The starting design is a helical minibinder of 94 residues, with no reliably predicted position on its target, a cupin type-2 domain-containing protein from an unclassified Bradyrhizobium. All structures and binding effects here come from computation, not experiment.

Target: MKVIIAAALASLFVTTASAQDSPFRKELKRGDLTGTNMEIVTSISEIKPGETSTLHIHHGDESYYFLEGGLIELPDGKQVPISTGAVGMNVRDVPHGAYKVVGDKAVKLLTVHIVDKGKPLYDKPPPK

Starting binder: SETLDEALERFLREKEELKALERRLLERVTREEDREEARELARLAIALDRTVEIYDETFTGEAARREPEDLKNQVEVANSILEMWKDYVERKLQ

Predicted complex (target, then binder):
């Protein structure tokens, strides 16, 4: 807990240089994908009731597992329960992640990103 | 609220619309003189095709049929993602 708090503060301190990262993500491990110019990033994200995940892309694929499900509100206002244990993938360059957590429980997910080295983990969809 | 059958019917429509957009993306790749833009359009077409494939496999797998409420919820999230993608791709094309 103390190390996590210190790492979160350090991440906030550094976020001015990487403004496209998620405020909900706690990075657990990062390493080179052997034999490539890519890296593997393992994280846990926790999104509390009332908080909104914004639309973004990654420069590589993402796999995710919901450690704690909850109720989310999609951009069209539809509310959808997400089960604990739900899994899925987001493909490179595909905009995703726009939802608000509603109800009285945080949503918590484990993510694994396999992405290009040297690019920000979170990026904005290209402008039109 | 939407039923599972209604959500799946909507997914099938979204999928067909996105396949049409993918064809338009690939056609534009062949005409695009900016090489970096052509690569970006091609990557987007591949990403779109792969994501639809992942959803197809997810929604027709045996695990999906064991838990119909979980399936409905997953289909609704997928439909929202595909709708946002449709908007993005349409703007990218014009």
């Amino acid at each position: 807990m103390k190390v996590i708090i210190a790492a979160a503060l350090a991440s906030l301190f550094v976020t001015t240089a990487s403004a496209q990262d998620s405020p909900f993500r706690k990075e657990l491990k990062r390493g080179d994908l052997t034999g490539t110019n890519m890296e593997i990033v393992t994280s846990i994200s926790e999104i509390k009731p009332g908080e909104t995940s914004t639309l973004h892309i990654h420069h590589g694929d993402e796999s995710y597992y919901f450690l704690e499900g909850g109720l989310i509100e999609l951009p069209d206002g539809k509310q959808v329960p997400i089960s604990t244990g739900a899994v899925g993938m987001n493909v490179r360059d595909v905009p995703h992640g726009a939802y608000k957590v509603v109800g009285d429980k945080a949503v918590k997910l484990l993510t694994v990103h396999i992405v290009d080295k040297g690019k920000p983990l979170y990026d904005k969809p290209p402008p039109k | 609220s939407e039923t599972l059958d209604e959500a799946l019917e909507r997914f099938l429509r979204e999928k067909e619309e996105l396949k049409a957009l993918e064809r338009r993306l690939l056609e534009r790749v062949t005409r695009e003189e900016d090489r970096e833009e052509a690569r970006e359009l091609a990557r987007l077409a591949i990403a779109l095709d792969r994501t639809v494939e992942i959803y197809d496999e997810t929604f027709t797998g045996e695990a999906a049929r064991r838990e119909p409420e979980d399936l409905k919820n997953q289909v609704e999230v997928a439909n929202s993602i595909l709708e946002m993608w449709k908007d993005y791709v349409e703007r990218k094309l014009q």

Every change is made in the binder, and each mutant is built on and compared with the reference, the best design so far.

## Mutant 1

Problem. D70H removes an acid from helix 4, where no contacts can be assigned. What happens?

Solution. Predicted affinity falls. The binder's placement remains uncertain, so contacts offer no explanation.

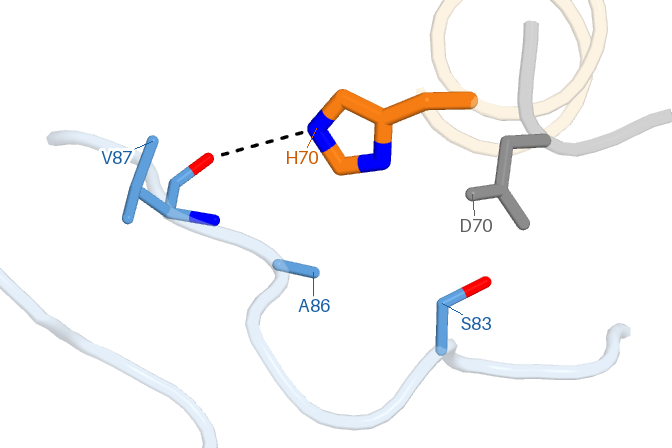
D70H near target S83, A86 and V87, with the old side chain gray, the new one orange and target residues blue. Here and below, any dashes link polar atoms that lie close in one sampled model; only those that persist from model to model count as bonds in the text.

## Mutant 2

Problem. R50Y+S80E puts an aromatic ring in helix 2 and an acid in helix 4, at positions without known partners. What is the effect?

Solution. The predicted effect is negative. No dependable pose emerges, and neither change can be singled out.

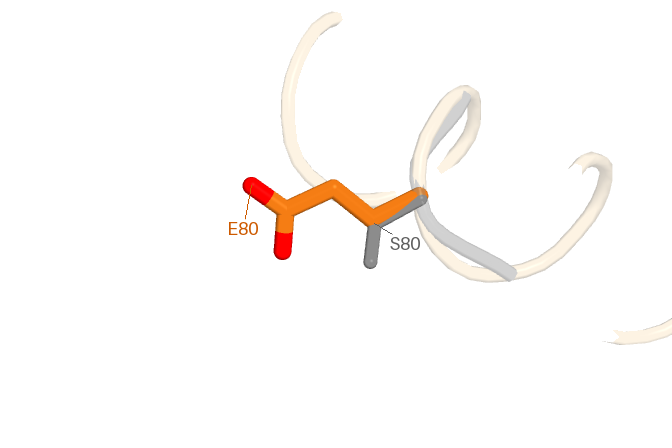
S80E, with no target residue close enough to draw.

## Mutant 3

Problem. E40I+Q74Y replaces polar residues in helices 2 and 4, neither with established contacts. How does binding respond?

Solution. The pair is predicted to weaken binding. The added hydrophobic surface finds no reliable partner.

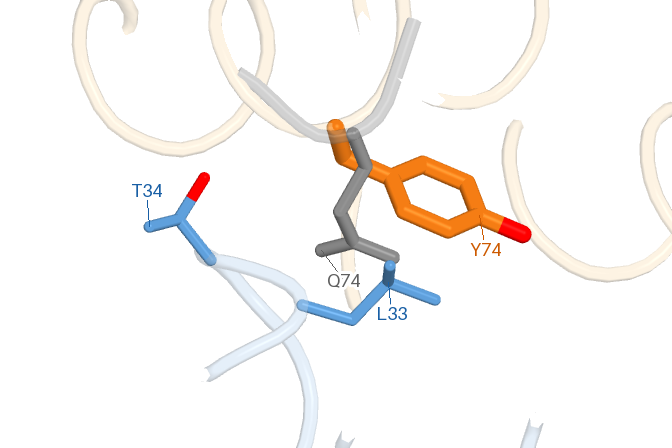
Q74Y beside target L33 and T34.

## Mutant 4

Problem. E76I makes a helix 4 acid hydrophobic, its partners unknown. Does it matter?

Solution. Predicted affinity is essentially unchanged, and the reference stays. The pose is still unresolved, but this charge appears dispensable.

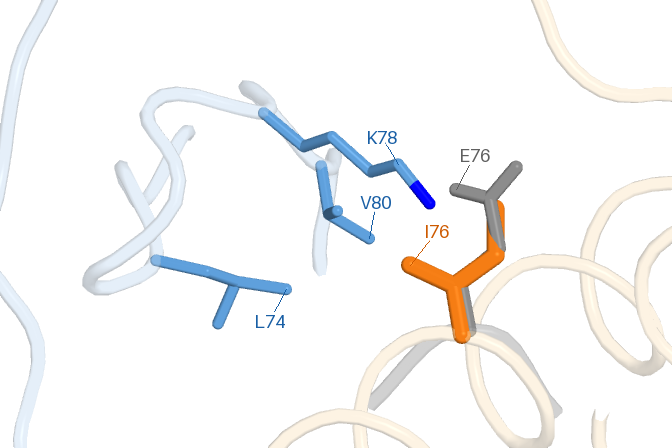
E76I near target L74, K78 and V80.

## Mutant 5

Problem. N73D turns a helix 4 amide, also without assigned contacts, into a similarly sized acid. What follows?

Solution. Predicted affinity decreases. Since shape hardly changes, charge may be responsible, though there is no trustworthy pose to check.

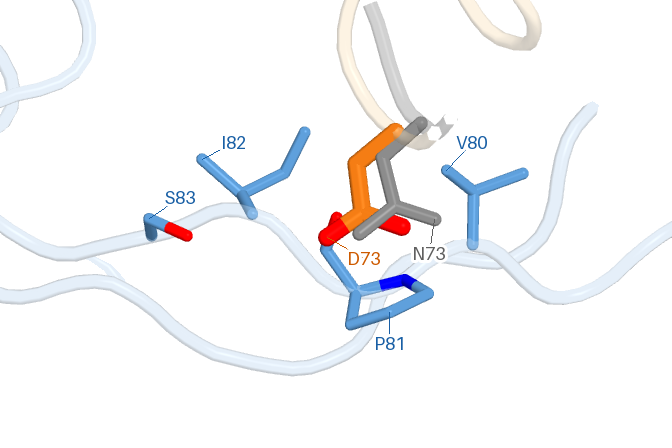
N73D beside target V80, P81, I82 and S83.

## Mutant 6

Problem. E76K reverses the charge at position 76. How does it fare?

Solution. Binding is predicted to weaken, with placement still unsettled. Isoleucine is tolerated here, so gaining a positive charge may matter more than losing the acid.

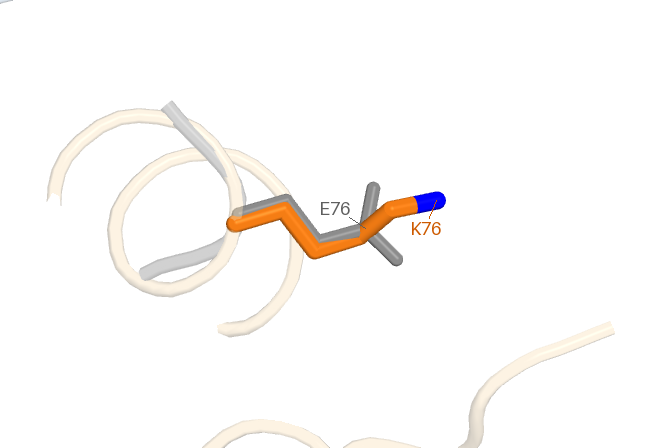
E76K, with no target residue within drawing range.

## Mutant 7

Problem. K92A shortens a lysine near the end of helix 4, with no known partner. What is the result?

Solution. Predicted affinity rises, and this mutant becomes the reference. The binder now has a credible pose, with A92 against target K128. Removing a positive charge beside that lysine plausibly relieves repulsion.

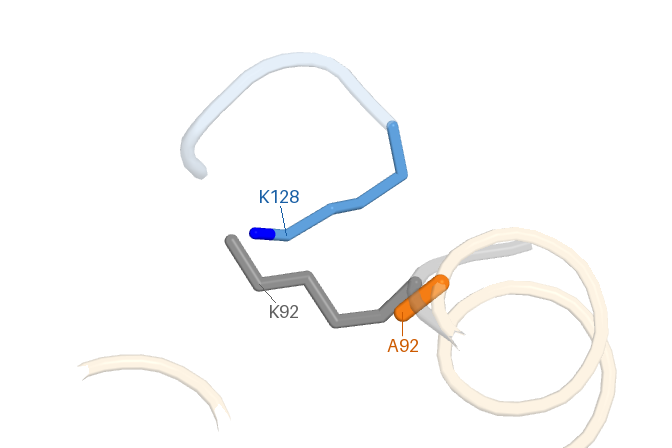
K92A next to target K128.

## Mutant 8

Problem. In helix 4, Q74 grazes target V87, while W85 rests on target V94 and P95. What does Q74H+W85K do?

Solution. Predicted affinity falls sharply, and the pose becomes unreliable. Putting a charge against a hydrophobic patch at position 85 is a likely cause, although H74 may contribute.

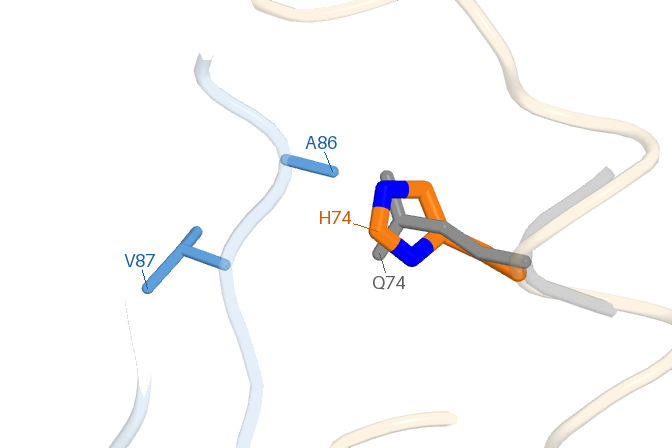
Q74H near target A86 and V87.

## Mutant 9

Problem. I81, in helix 4, lightly contacts the target loop at V94, P95 and H96. What is the effect of I81Q?

Solution. It is predicted to strengthen binding and is kept. Q81 brushes target P95, H96 and G97, while binder I54 gains packing on target M89. An amide may suit the loop's polar backbone better than a hydrocarbon does.

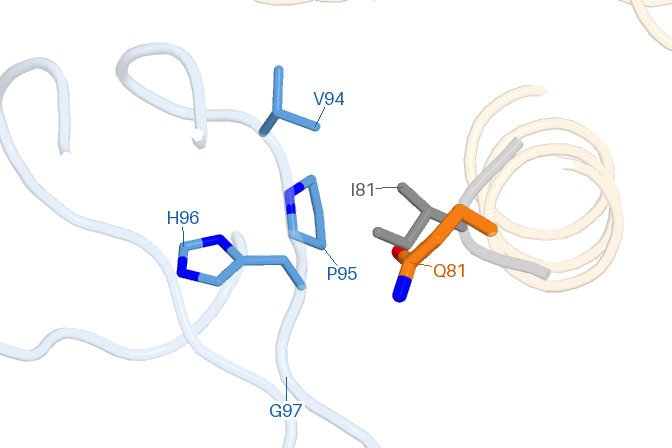
I81Q beside target V94, P95, H96 and G97.

## Mutant 10

Problem. A47, in helix 2, sits at the edge of contact with target V91, R92 and V94. How does the larger side chain of A47L fare?

Solution. The predicted effect is negative. L47 packs against target D93 and V94, and binder T51 and I54 gain contacts with target V94 and V91. However, binder Y88 loses target P95, and binder R91 loses target K128. The bulk may favor helix 2 at the expense of helix 4.

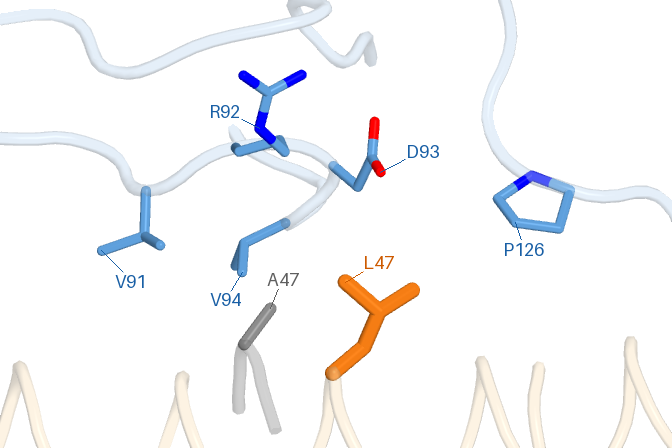
A47L among target V91, R92, D93, V94 and P126.

## Mutant 11

Problem. W85 lies on target V94 and P95, and R91, also in helix 4, lies against target K128. What comes of W85F+R91L?

Solution. Predicted affinity increases, and both changes are carried forward. F85 keeps the same partners, L91 only skims K128, and binder Y88 loses its contact with that lysine. A smaller ring seems sufficient, and removing arginine may ease repulsion, but the contributions cannot be separated.

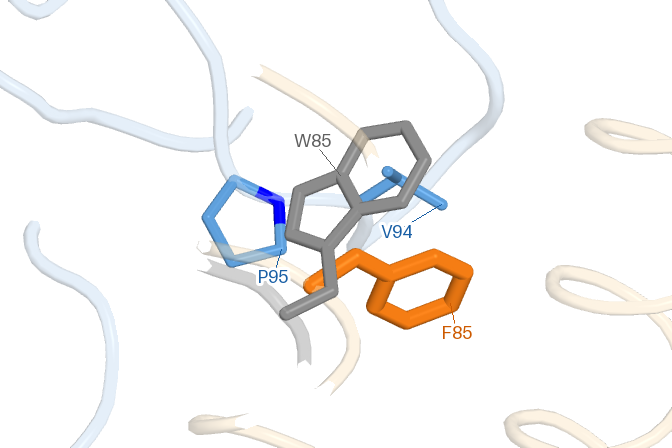
W85F against target V94 and P95.

## Mutant 12

Problem. E14 and R28 in helix 1 and I46 in helix 2 have no persistent target contacts, while Y88 in helix 4 covers target P95, P125 and P126. What does E14I+R28E+I46N+Y88N do?

Solution. The predicted effect is positive, giving a new reference. N88 retains only P95, the other changed residues stay off the interface, and binder T51 gains target V94. These contacts do not clearly explain the gain or identify its source.

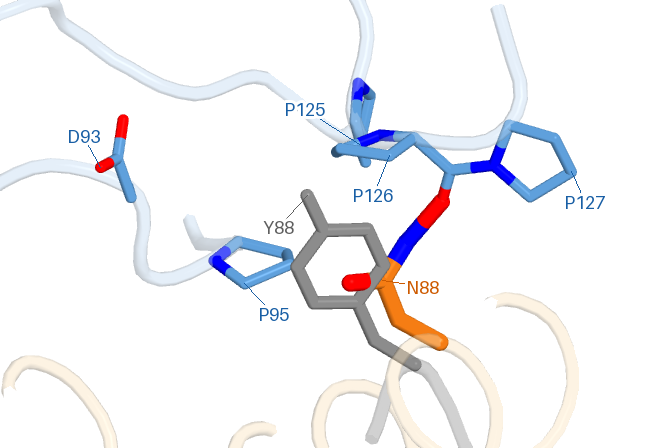
Y88N near target D93, P95, P125, P126 and P127.

## Mutant 13

Problem. Neither L18 in helix 1 nor E57 in helix 2 steadily touches the target. What happens with L18Y+E57G?

Solution. Predicted affinity rises, and the pair is retained. Neither new residue makes a lasting contact, but the pose shifts. Binder R10 forms a salt bridge with target D76, binder L44 meets target P126, and binder T51 moves from target V94 to P95. Binder R50 gives up its salt bridge with target D61 and its packing on target V91. The effect is probably indirect, perhaps through altered helix packing.

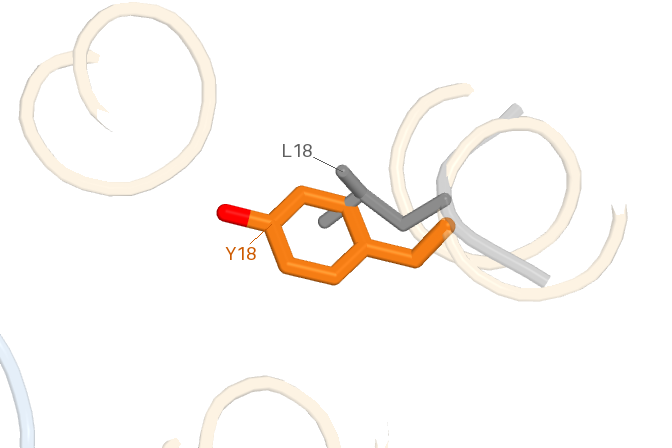
L18Y, with no target residue near enough to show.

## Mutant 14

Problem. In helix 4, D70 has no steady partner and N73 rests on target V80 and P81. Q81 packs against target L55, H96 and A98 and hydrogen-bonds to the backbone of G97 and A98, while F85 contacts target P95, P125 and P126. How does D70E+N73H+Q81S+F85L compare?

Solution. Predicted affinity stays about level, so the reference stands. In a different pose, E70 remains free, H73 grazes target S83, S81 brushes target Y64 and V87, and L85 packs on target V94 and H96. The new arrangement may compensate for the lost contacts.

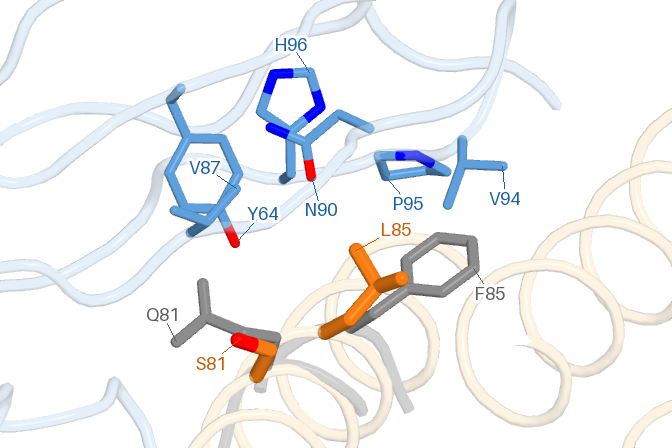
Q81S and F85L with target Y64, V87, N90, V94, P95 and H96.

## Mutant 15

Problem. I54, in helix 2, sits against target V91 and V94. What is the effect of swapping in its isomer, I54L?

Solution. It is predicted to weaken binding greatly. L54 keeps V91 but loses V94. Binder M84 gains target A98, yet binder R10 loses its salt bridge, T51 its packing on target P95, and Y55 its hydrogen bond to that proline's backbone. Isoleucine's branch near the backbone probably provides a fit on which these other contacts depend.

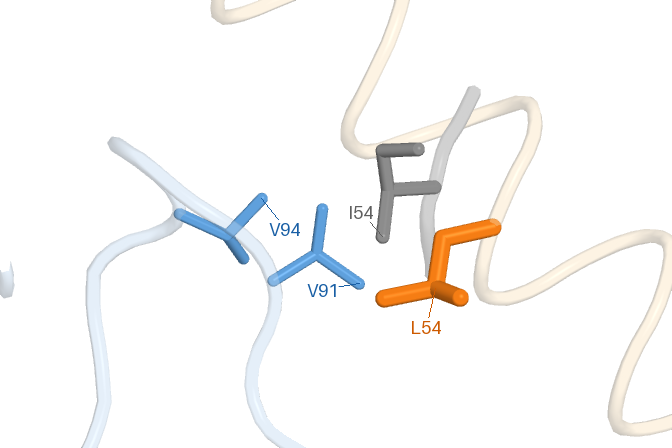
I54L against target V91 and V94.

## Mutant 16

Problem. N46 in helix 2 and A78 in helix 4 lack steady partners. N73 contacts target V80 and P81, and Q81 hydrogen-bonds to the target backbone at G97 and A98. What follows from N46D+N73E+A78L+Q81I?

Solution. Predicted affinity decreases steeply, and no reliable pose remains. Isoleucine cannot make glutamine's side-chain hydrogen bonds, and an acid at 73 echoes mutant 5. Both are plausible causes, but neither is isolated here.

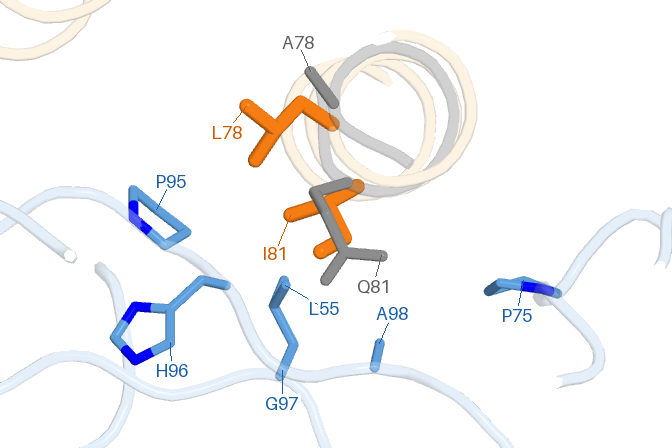
Q81I and A78L near target L55, P75, P95, H96, G97 and A98.

## The final design

Mutant 13 is the best overall, with a confidently modelled interface and much higher predicted affinity than the start. It carries E14I+L18Y+R28E+I46N+E57G+I81Q+W85F+Y88N+R91L+K92A.

Final binder: SETLDEALERFLRIKEEYKALERRLLEEVTREEDREEARELARLANALDRTVEIYDGTFTGEAARREPEDLKNQVEVANSQLEMFKDNVELALQ

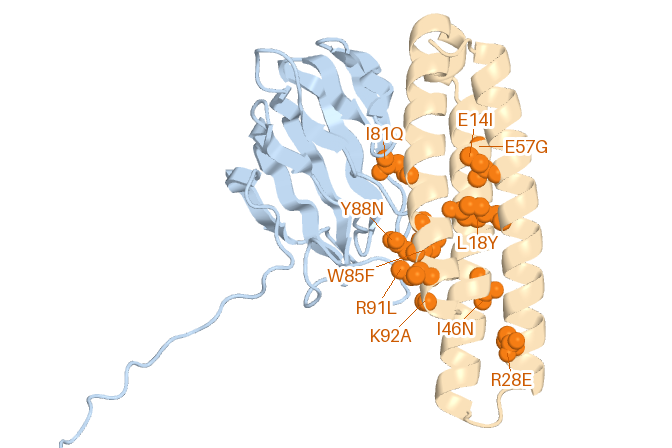
The final complex, with the target pale blue, the binder pale orange and side chains that differ from the start as orange spheres.

## What this target wants

The predictions favor a binder that holds the target loop from V91 to A98 with helices 2 and 4. In helix 2, they favor isoleucine specifically at 54, against the target's valines, supported by T51 on target P95 and Y55 hydrogen-bonding to its backbone. In helix 4, they favor glutamine at 81 for the loop backbone, a hydrophobic residue such as phenylalanine at 85 for the prolines, and a small neutral residue at 92 near the target's tail. Serine at 81 and leucine at 85 are tolerated within a combination that adopts another pose.

Around this core, binder N73, V77 and S80 cover the target strands at L74, V80 and P81. Binder M84 meets target L55, binder L44 meets target P126 and P127, and binder R10 pairs with target D76, despite the like charge of target K78 nearby.

The predictions disfavor leucine at binder positions 47 and 54, lysine at 76 and 92, and an acid at 73. Lysine at 85 is also suspect, though it appears only alongside another change.